Antibody Fv variants against Archaeoglobus fulgidus AF_1218

A lone tyrosine stood among the arginines and glutamates of this largely helical site on AF_1218, an uncharacterized protein from Archaeoglobus fulgidus. Every structure and effect described here was predicted, and none was measured.

Target sequence: MNGEVESRLRKYLERDKNGLRRELLRVLLEGKKFTTSEIHDILSRRGYSISPRGVSAMVGLISARLGILKTELGEKNRYYLKSEYADLVRKIVEEFE

Starting Fv: VH: QVQLQESGPGLVKPSETLSLTCTVSGFPVSNAHWHWVRQAPGKGLEWLGVIINTGATTYNTPFTSRLTISVDTSKNQFSLKLSSVTAADTAVYYCARPKISYFAHWGQGTLVTVSS VL: EIVLTQSPDFQSVTPKEKVTITCRASQSVGVYLHWYQQKPDQSPKLLIKHVSESVSGIPSRFSGSGSGTDFTLTINSLEAEDAATYYCQQLHDGRSTFGQGTKLEIK

This is the structural model for those sequences.
């Protein structure tokens, strides 16, 4: 199970040409729960050119393909790393930095 | 392996601009976050600011009006300019590179003295 | 701004004794609290990352613990070469701060 997630996470980051994927994972590694609007604001302030729809697509892909996110339901959904994967995500992101 | 080395004048006159360069070896300067940290003689470490791979900068609040951090990708360097210096800006200046949140790589440091 | 407050500012200790240095953050920093050693005229050296994770090349007598806002660096069986100044550090939302430092001297 962790071996499949680790492999998918490495492949995800191997394609990270402009650092956007690493930056998104770095935001999620802060351990807070974020709406996609909040993530978009952070990435925009850090100089990344991405639309709100693009952020939603990235978060959706991470949730569906990597399976590393939890969703807290509410008026706006909030996303955060599953606790059992936080150490793995940190390890892999460190390797690509 | 990644190596960082600070360079620049060791003596700067009051009111002038302190200008330092960090030369990066073994890693593309365009592909990481780059920090400046300083330490006044006998004092603790003081974080100054960061430039990231997009060119976006964040500066420690006391320095927002005087500090500029920039990148030169053709020379694989990043730089610090601190304007309107006083004796309080006398310090050893370090460049540093984090992995996520800890500084994994440091330069050797360069002493800059602000004096007439 | 997240303020890191270390305690004590200075400690004189006997070799082979256990030393603890504390760092308190003004806000939670999660696991993103790190420890450095600095000897005179040297760059800071990473000792412990992410509260308690070991760093290659660092003696096992150095360990870290804590959570949330309260963190501790422990040196078990202090050696003379451990005379140095110790700093905690955090980086959150692109901004970093250091504790004010703790100077250890060996008796």
């Amino acid at each position: 199970m962790n071996g499949e997630v680790e492999s998918r996470l490495r492949k995800y980051l191997e394609r990270d040409k402009n650092g956007l994927r690493r930056e998104l994972l770095r935001v999620l590694l802060e351990g807070k729960k974020f709406t996609t609007s909040e993530i978009h604001d952070i990435l925009s302030r850090r100089g990344y050119s991405i639309s709100p729809r693009g952020v939603s697509a990235m978060v959706g892909l991470i949730s569906a393909r990597l399976g590393i996110l939890k969703t807290e339901l509410g008026e706006k959904n909030r996303y955060y790393l599953k606790s059992e994967y936080a150490d793995l995500v940190r390890k892999i992101v460190e390797e690509f930095e | 392996q990644v190596q960082l080395q600070e360079s620049g004048p060791g003596l700067v006159k009051p009111s002038e601009t302190l200008s330092l360069t960090c030369t990066v070896s073994g890693f593309p300067v365009s592909n990481a976050h780059w920090h400046w940290v300083r330490q006044a003689p006998g004092k603790g470490l003081e974080w100054l600011g960061v430039i990231i791979n997009t060119g976006a900068t964040t500066y420690n609040t006391p320095f927002t009006s005087r500090l500029t951090i920039s990148v030169d990708t053709s020379k694989n360097q990043f730089s610090l300019k601190l304007s309107s210096v006083t004796a309080a800006d006398t310090a050893v200046y370090y460049c540093a590179r984090p992995k996520i949140s800890y500084f994994a790589h440091w330069g050797q440091g360069t002493l800059v003295t602000v004096s007439s | 701004e997240i303020v890191l407050t270390q305690s004590p500012d200075f400690q004189s200790v006997t070799p082979k004794e256990k030393v603890t240095i504390t760092c308190r953050a003004s806000q939670s920093v999660g696991v993103y609290l790190h420890w450095y050693q600095q000897k005179p005229d040297q760059s800071p050296k990473l000792l412990i990352k992410h509260v308690s994770e070991s760093v290659s090349g660092i003696p096992s007598r150095f360990s870290g613990s804590g959570s949330g806002t309260d963190f501790t660096l422990t040196i078990n069986s202090l050696e003379a070469e451990d005379a140095a100044t110790y700093y905690c550090q955090q980086l959150h939302d692109g901004r970093s701060t250091f504790g004010q430092g703790t100077k250890l001297e060996i008796k």

Numbering ran sequentially along each chain. Binder residues are labelled heavy or light, and all others belong to the target. Each step was made on, and compared with, the template, meaning the best design up to that point.

Step 1. Heavy p.Tyr102Gly and light p.His92Ile replaced side chains that hydrogen-bonded to target Glu94 and Lys32, respectively. Predicted affinity fell, and the starting design remained the template. Neither new residue held a steady contact, so the loss of either bond could have contributed.

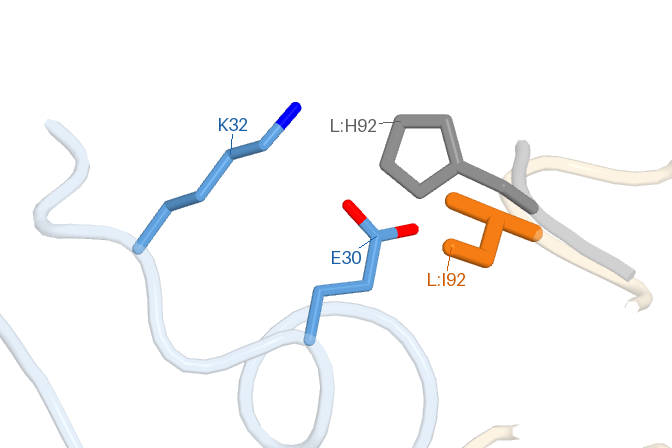
Light p.His92Ile, with the old side chain in gray, the new one in orange, and target Glu30 and Lys32 in blue. Only one of the repeated predictions is pictured each time, with dashes for its possible hydrogen bonds; a bond that most other predictions lack is treated as absent in the text.

Step 2. Light p.Lys49Gln altered a framework residue salt-bridged to Glu94, and light p.His92Asp altered the partner of Lys32. The pair was computed to be unfavorable. The glutamine made no lasting contact, while the aspartate bridged to Lys32 but sat near Glu30. The lost bridge and the new repulsion probably outweighed that gain.

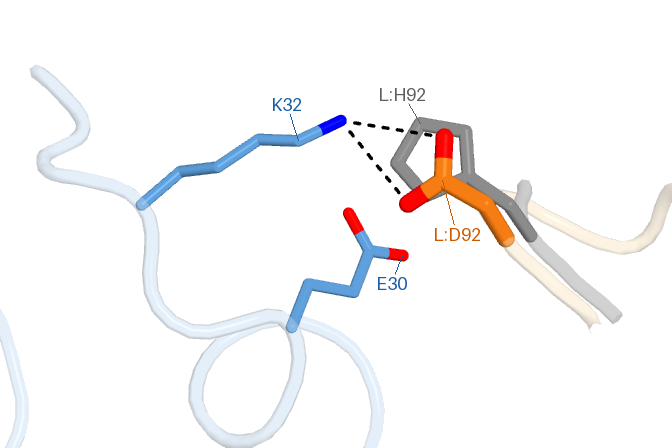
Light p.His92Asp beside target Glu30 and Lys32.

Step 3. Light p.Gly30Ser changed a CDR-L1 residue with no stable hold on the target. It was predicted to be neutral and was not kept. The serine also stayed clear, which probably explained the result, although light Asp93 lost its bridge to Arg45.

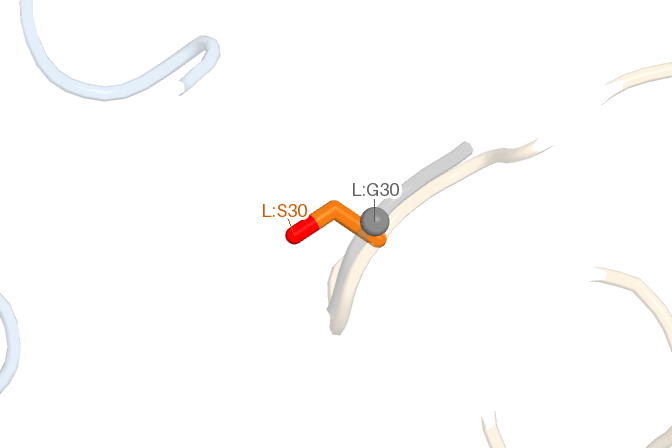
Light p.Gly30Ser, with no target residue near enough to draw.

Step 4. Heavy p.Thr54His was paired with heavy p.Ile100Asp. The threonine had bonded to the Arg46 backbone and rested against Gly47 and Tyr48; the isoleucine had lain across Arg90, Val93 and Glu94. Predicted affinity fell sharply. The complex could not be modelled reliably, so repulsion of the aspartate by Glu94 and Glu97 was only a conjecture.

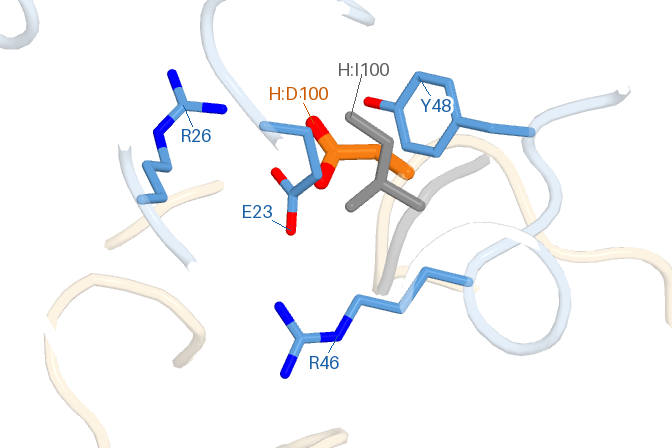
Heavy p.Ile100Asp, with the old binder overlaid on the new pose, near target Glu23, Arg26, Arg46 and Tyr48.

Step 5. Heavy p.Ile100Asn came with light p.His50Asp, p.Glu53Asn and p.His92Tyr. The first two positions had contacted Arg90 and Glu94, the third had grazed Arg90, and the last had bonded to Lys32. By the model, this variant was far less likely to bind. Heavy Asn100 bonded to Glu94, light Asp50 bridged to Arg90 but neared Glu94, and light Tyr92 engaged Glu30. Lost nonpolar contact may have mattered, as may the loss of heavy His33's bonds to Glu23 and Arg26.

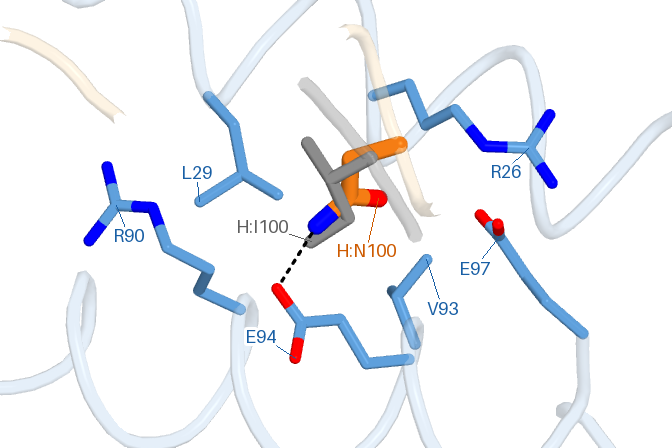
Heavy p.Ile100Asn among target Arg90, Val93, Glu94 and Glu97.

Step 6. Light p.His50Glu replaced a CDR-L2 histidine that leaned on Arg90 and bonded to Glu94. Predicted affinity rose slightly, and the variant became the template. The glutamate formed salt bridges with Arg90 and Lys91, a gain probably tempered by the nearby negative charge of Glu94.

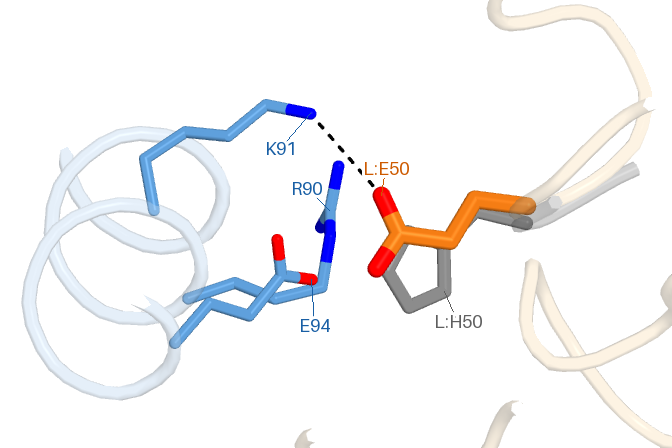
Light p.His50Glu with target Arg90, Lys91 and Glu94.

Step 7. Heavy p.Ile100Val shortened the side chain spanning Arg90, Val93, Glu94 and Glu97, while light p.Glu50His reverted the residue bridged to Arg90 and Lys91. Predicted affinity held level, and the template stood. Valine kept contact with Val93 and Glu94, and the histidine bonded to Arg90 and Glu94, perhaps offsetting the lost bridges.

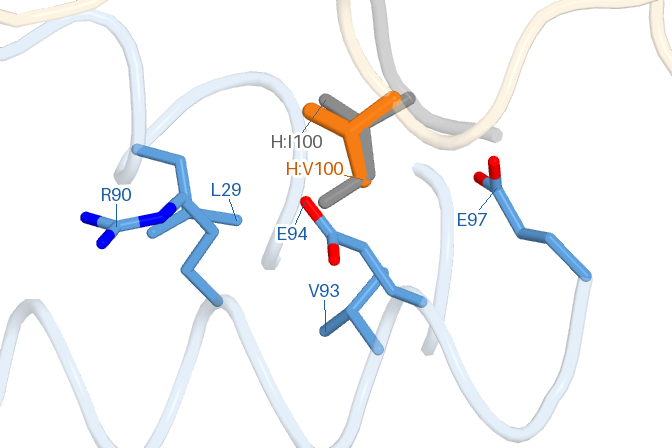
Heavy p.Ile100Val facing target Arg90, Val93, Glu94 and Glu97.

Step 8. Heavy p.Ile52Tyr and p.Asn53Leu were combined with light p.Glu50His and p.His92Ile. In CDR-H2, the isoleucine had touched Arg46, and the asparagine had bonded to Tyr48 and the Asn18 backbone. Light Glu50 had held its salt bridges, and light His92 had skimmed Glu30 and Lys32. Predicted affinity increased, and all four entered the template. Heavy Tyr52 lay against Arg46, heavy Leu53 against Tyr48 and light His50 against Arg90, while light Asp93 gained links to Glu30 and Arg45. An aromatic ring generally suits an arginine neighbor, but no single substitution could be credited.

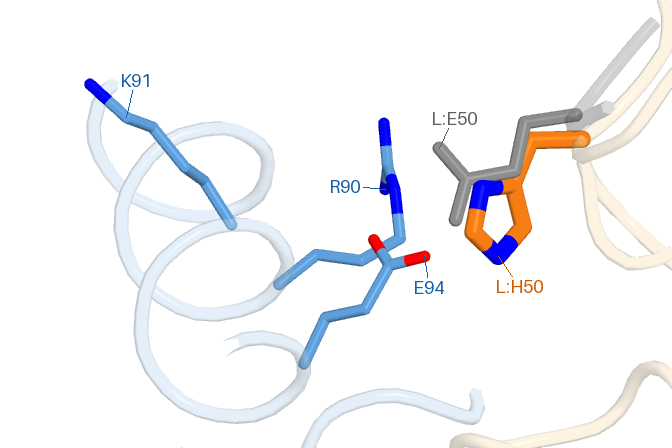
Light p.Glu50His with target Arg90, Lys91 and Glu94.

Step 9. Heavy p.Ala56Trp, p.Lys99Arg and p.Ile100His accompanied light p.Lys49Ser. The alanine had touched Arg46, and the other three had all contacted Glu94. The set was predicted to be strongly deleterious. The tryptophan reached Gly47 and the arginine bridged to Glu94, but the serine made no replacement contact and the histidine shifted toward Leu29. Leaving Val93 and Glu97 plausibly loosened the grip of CDR-H3.

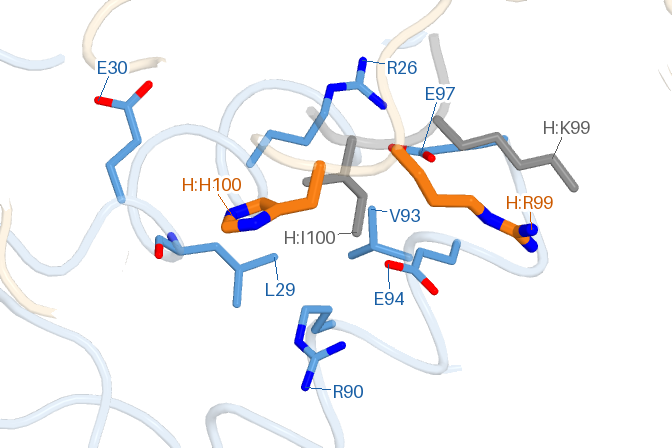
Heavy p.Ile100His and p.Lys99Arg near target Leu29, Arg90, Val93, Glu94 and Glu97.

Step 10. Heavy p.Val29Gly, p.His33Gln and p.Lys99Arg were made with light p.Tyr32Asn. The valine had lacked a regular partner, the histidine had bonded to Glu23 and Arg26, the lysine had met Glu94 and Glu97, and the tyrosine had covered Leu29 and Arg90. The combination was predicted to be neutral and was set aside. Heavy Gln33 and light Asn32 made only faint contact, but heavy Arg99 bonded to the Glu94 backbone, and new CDR-H1 contacts may have compensated.

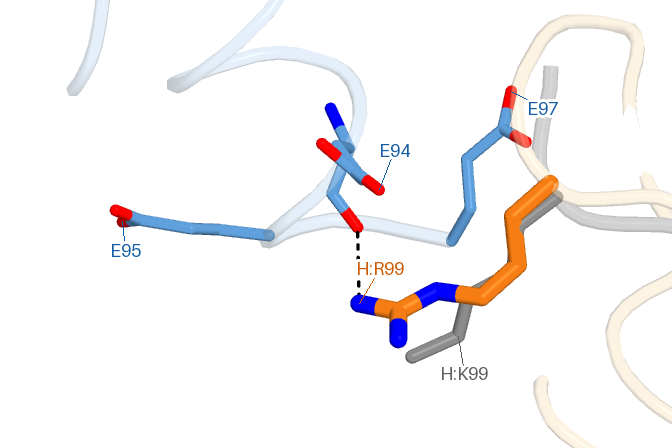
Heavy p.Lys99Arg beside target Glu94, Glu95 and Glu97.

Step 11. Heavy p.Arg97Ala and p.Ile100Trp changed two residues hydrogen-bonded to target Glu97, while light p.Tyr32Lys and p.Ile92Tyr changed neighbors of Leu29 and Glu30, respectively. Predicted affinity decreased steeply. Both Glu97 bonds vanished, and the tryptophan lay on Arg26, Leu29 and Arg90, possibly too bulky for the old seat. New bonds from light Lys32 to the Glu30 backbone and from light Tyr92 to target Lys32 apparently did not compensate.

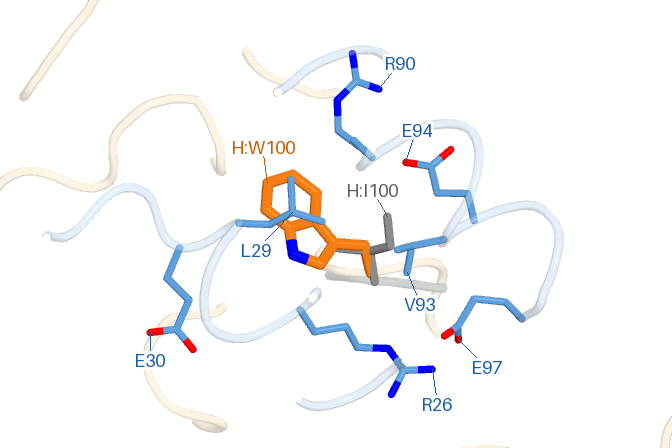
Heavy p.Ile100Trp among target Arg26, Leu29, Arg90, Val93 and Glu97.

Step 12. Heavy p.Pro98Arg and light p.Val31Lys put positive charges at positions that had just brushed Glu97 and Arg90, respectively. Predicted affinity was about unchanged, and neither was retained. The lysine settled against Arg90 and the arginine remained peripheral. Neither formed a salt bridge, which may explain the small effect.

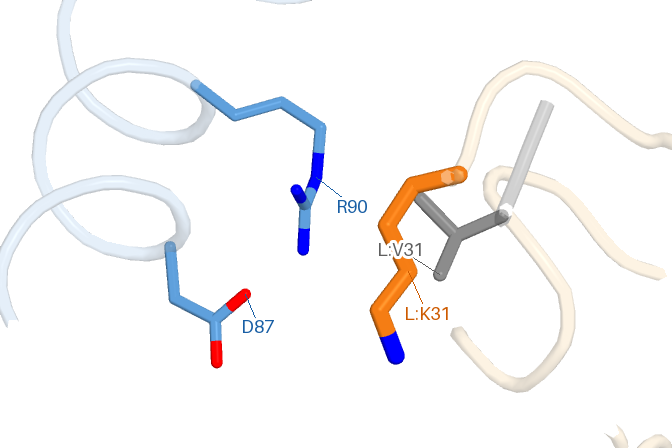
Light p.Val31Lys near target Asp87 and Arg90.

Step 13. Heavy p.Ile100Val, at the contact with Arg90, Val93 and Glu94, was joined by light p.Val31Lys, at the fringe of Arg90. By the model, binding was about as likely as before, so the template stayed. The lysine only grazed Asp87 and Arg90. The valine kept its Glu94 contact and its backbone bond to Glu97, which seemingly sufficed.

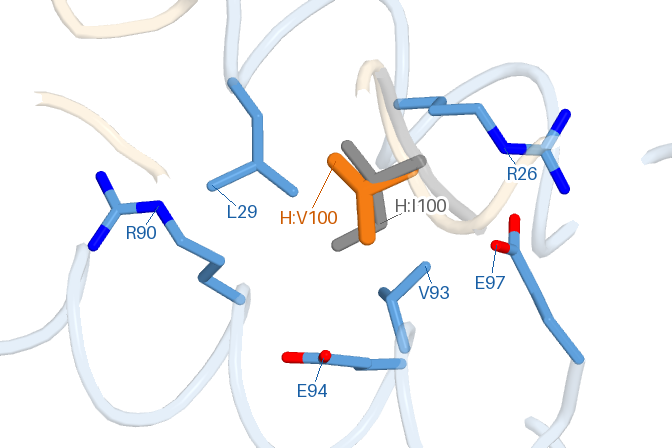
Heavy p.Ile100Val with target Leu29, Arg90, Val93, Glu94 and Glu97.

Step 14. Light p.Gly30Ser and p.Tyr32Asn altered CDR-L1, where the glycine had been unengaged and the tyrosine had rested on Leu29 and Arg90, bonding to the Leu29 backbone. The pair was computed to be slightly favorable and was carried into the template. The asparagine preserved that bond, the serine brushed Glu30 and Gly31, and heavy Ile100 now reached Leu29, perhaps using space the ring had vacated. Each had appeared earlier in a neutral variant, so credit could not be assigned.

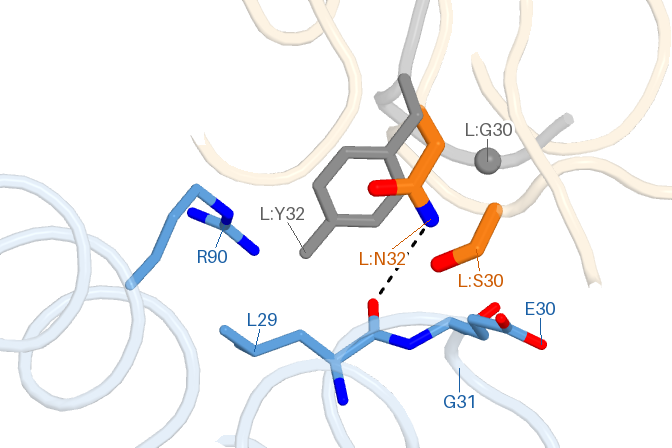
Light p.Tyr32Asn and p.Gly30Ser beside target Leu29, Glu30, Gly31 and Arg90.

Step 15. Heavy p.Ile100Leu reshaped the side chain touching Leu29, Arg90, Val93 and Glu94. Predicted affinity scarcely moved, and isoleucine was retained. Leucine held all of these except Leu29 and kept the backbone bond to Glu97, as might be expected from its similar size and chemistry.

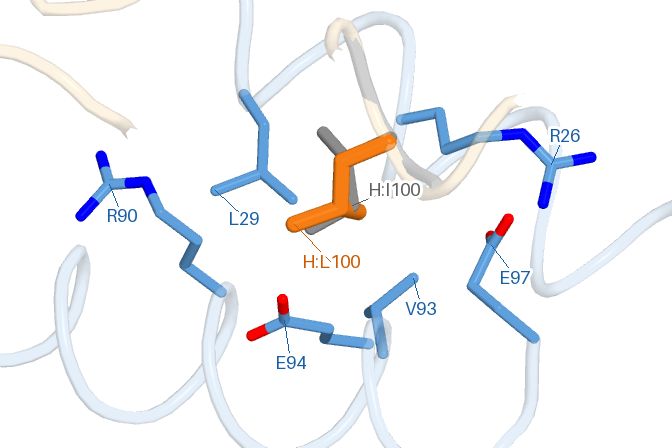
Heavy p.Ile100Leu against target Leu29, Arg90, Val93 and Glu94.

Step 16. Heavy p.Ile100Gln put a polar side chain into the same seat between Leu29 and the Arg90 helix. It was predicted to be neutral and was not adopted. Only the Arg90 contact and the backbone bond to Glu97 survived, suggesting that a flexible, uncharged residue could manage without the full nonpolar contact.

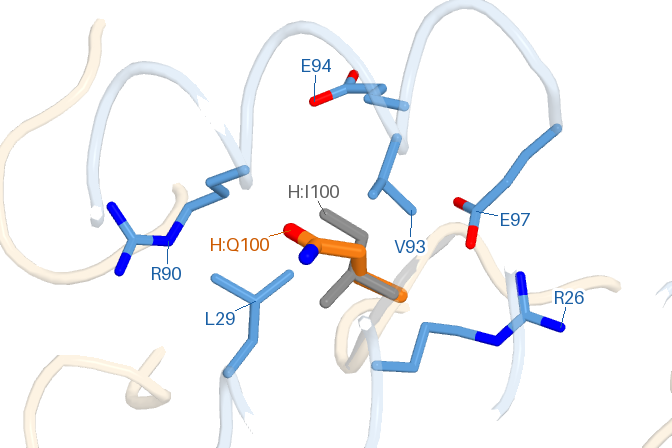
Heavy p.Ile100Gln among target Leu29, Arg90, Val93 and Glu97.

Step 17. Heavy p.His33Asp replaced the CDR-H1 residue bonded to Glu23 and Arg26. Predicted affinity stayed about the same, and the template was unchanged. The aspartate lost both bonds and sat close to the like-charged Glu23, so the contacts did not explain this tolerance.

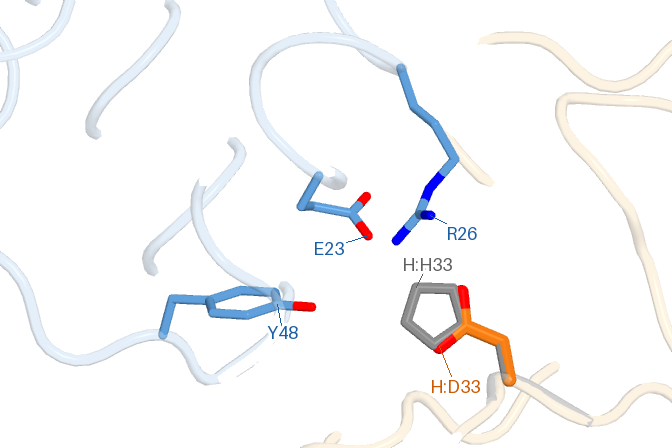
Heavy p.His33Asp near target Glu23, Arg26 and Tyr48.

Step 18. Heavy p.Ala56Tyr was combined with light p.Lys49His, p.Glu53Asp and p.Gly94His. The alanine had touched Arg46, the lysine had bridged to Glu94, the glutamate had sat near that same acid, and the glycine had skimmed Glu30 and Arg46. The set was computed to be neutral and was dropped. Heavy Tyr56 extended to Gly47, light Asp53 bridged to Arg90, and light His94 bonded to Glu23 and Arg46. A weaker hold on Glu94 by light His49 and heavy Tyr102 may have cancelled these gains.

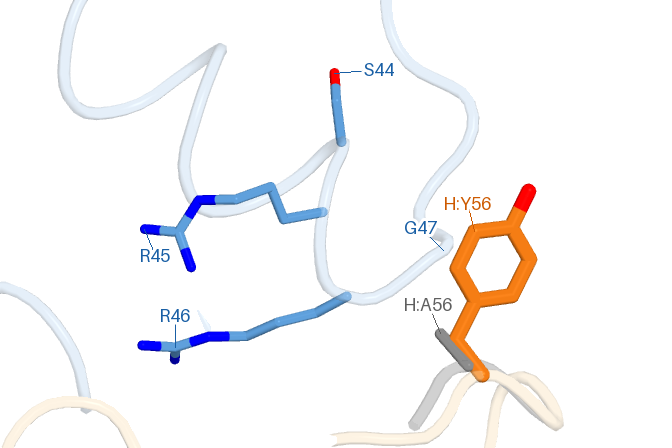
Heavy p.Ala56Tyr beside target Ser44, Arg45, Arg46 and Gly47.

Step 19. Heavy p.Thr54His alone replaced the threonine that bonded to the Arg46 backbone and lay along Arg46, Gly47 and Tyr48. Predicted affinity was essentially level, and threonine stayed. The histidine kept Gly47 and Tyr48 and bonded to the Asn18 backbone instead, apparently an even trade. This pointed to heavy p.Ile100Asp as the likelier cause of the fall in step 4, although the templates differed.

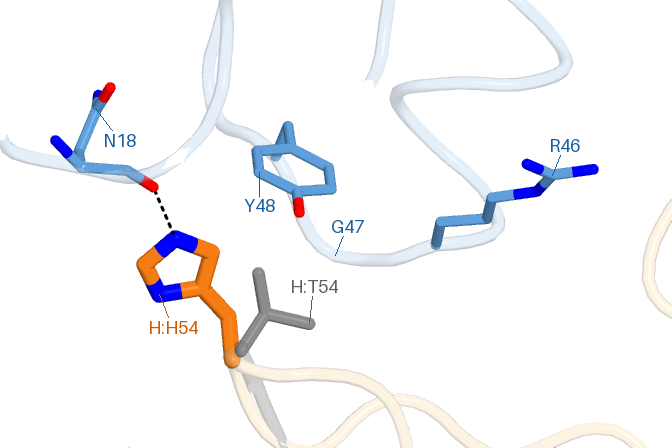
Heavy p.Thr54His with target Asn18, Arg46, Gly47 and Tyr48.

The best design was the template from step 14. Relative to the start, it carried heavy p.Ile52Tyr and p.Asn53Leu and light p.Gly30Ser, p.Tyr32Asn and p.His92Ile. Its predicted affinity was far higher, and its interface was modelled with confidence.

Final Fv: VH: QVQLQESGPGLVKPSETLSLTCTVSGFPVSNAHWHWVRQAPGKGLEWLGVIYLTGATTYNTPFTSRLTISVDTSKNQFSLKLSSVTAADTAVYYCARPKISYFAHWGQGTLVTVSS VL: EIVLTQSPDFQSVTPKEKVTITCRASQSVSVNLHWYQQKPDQSPKLLIKHVSESVSGIPSRFSGSGSGTDFTLTINSLEAEDAATYYCQQLIDGRSTFGQGTKLEIK

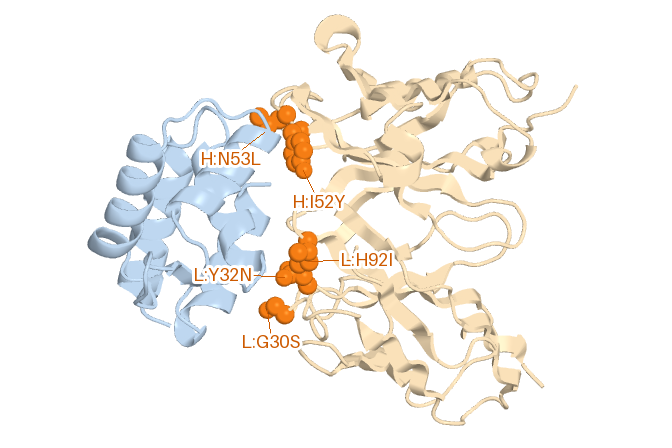
The whole final complex, with the target in pale blue, the binder in pale orange, and side chains that differ from the start as orange spheres.

For this target, the predictions favored a CDR-H3 seated along Arg90, Val93 and Glu94, with the backbone of heavy position 100 bonded to Glu97. Isoleucine, leucine, valine and glutamine all served there, whereas aspartate, asparagine, histidine and tryptophan appeared only in strongly unfavorable combinations. Target Glu94 was well matched by a positive charge at light Lys49 and a hydrogen-bonding ring at heavy Tyr102, while heavy Arg97 held the Glu97 backbone.

Around target Arg45, Arg46 and Tyr48, the preferred design offered aromatic heavy Tyr52, a hydrogen-bonding residue at heavy position 54 and acidic light Asp93. A compact amide at light position 32 sufficed for the Leu29 backbone, and either histidine or glutamate at light position 50 suited Arg90. Extra positive charge at the rim brought no predicted gain. Although the evidence came from combined substitutions, the predictions argued against stripping Glu94 of its partners without compensation, and most strongly against an acidic or bulky aromatic side chain at heavy position 100.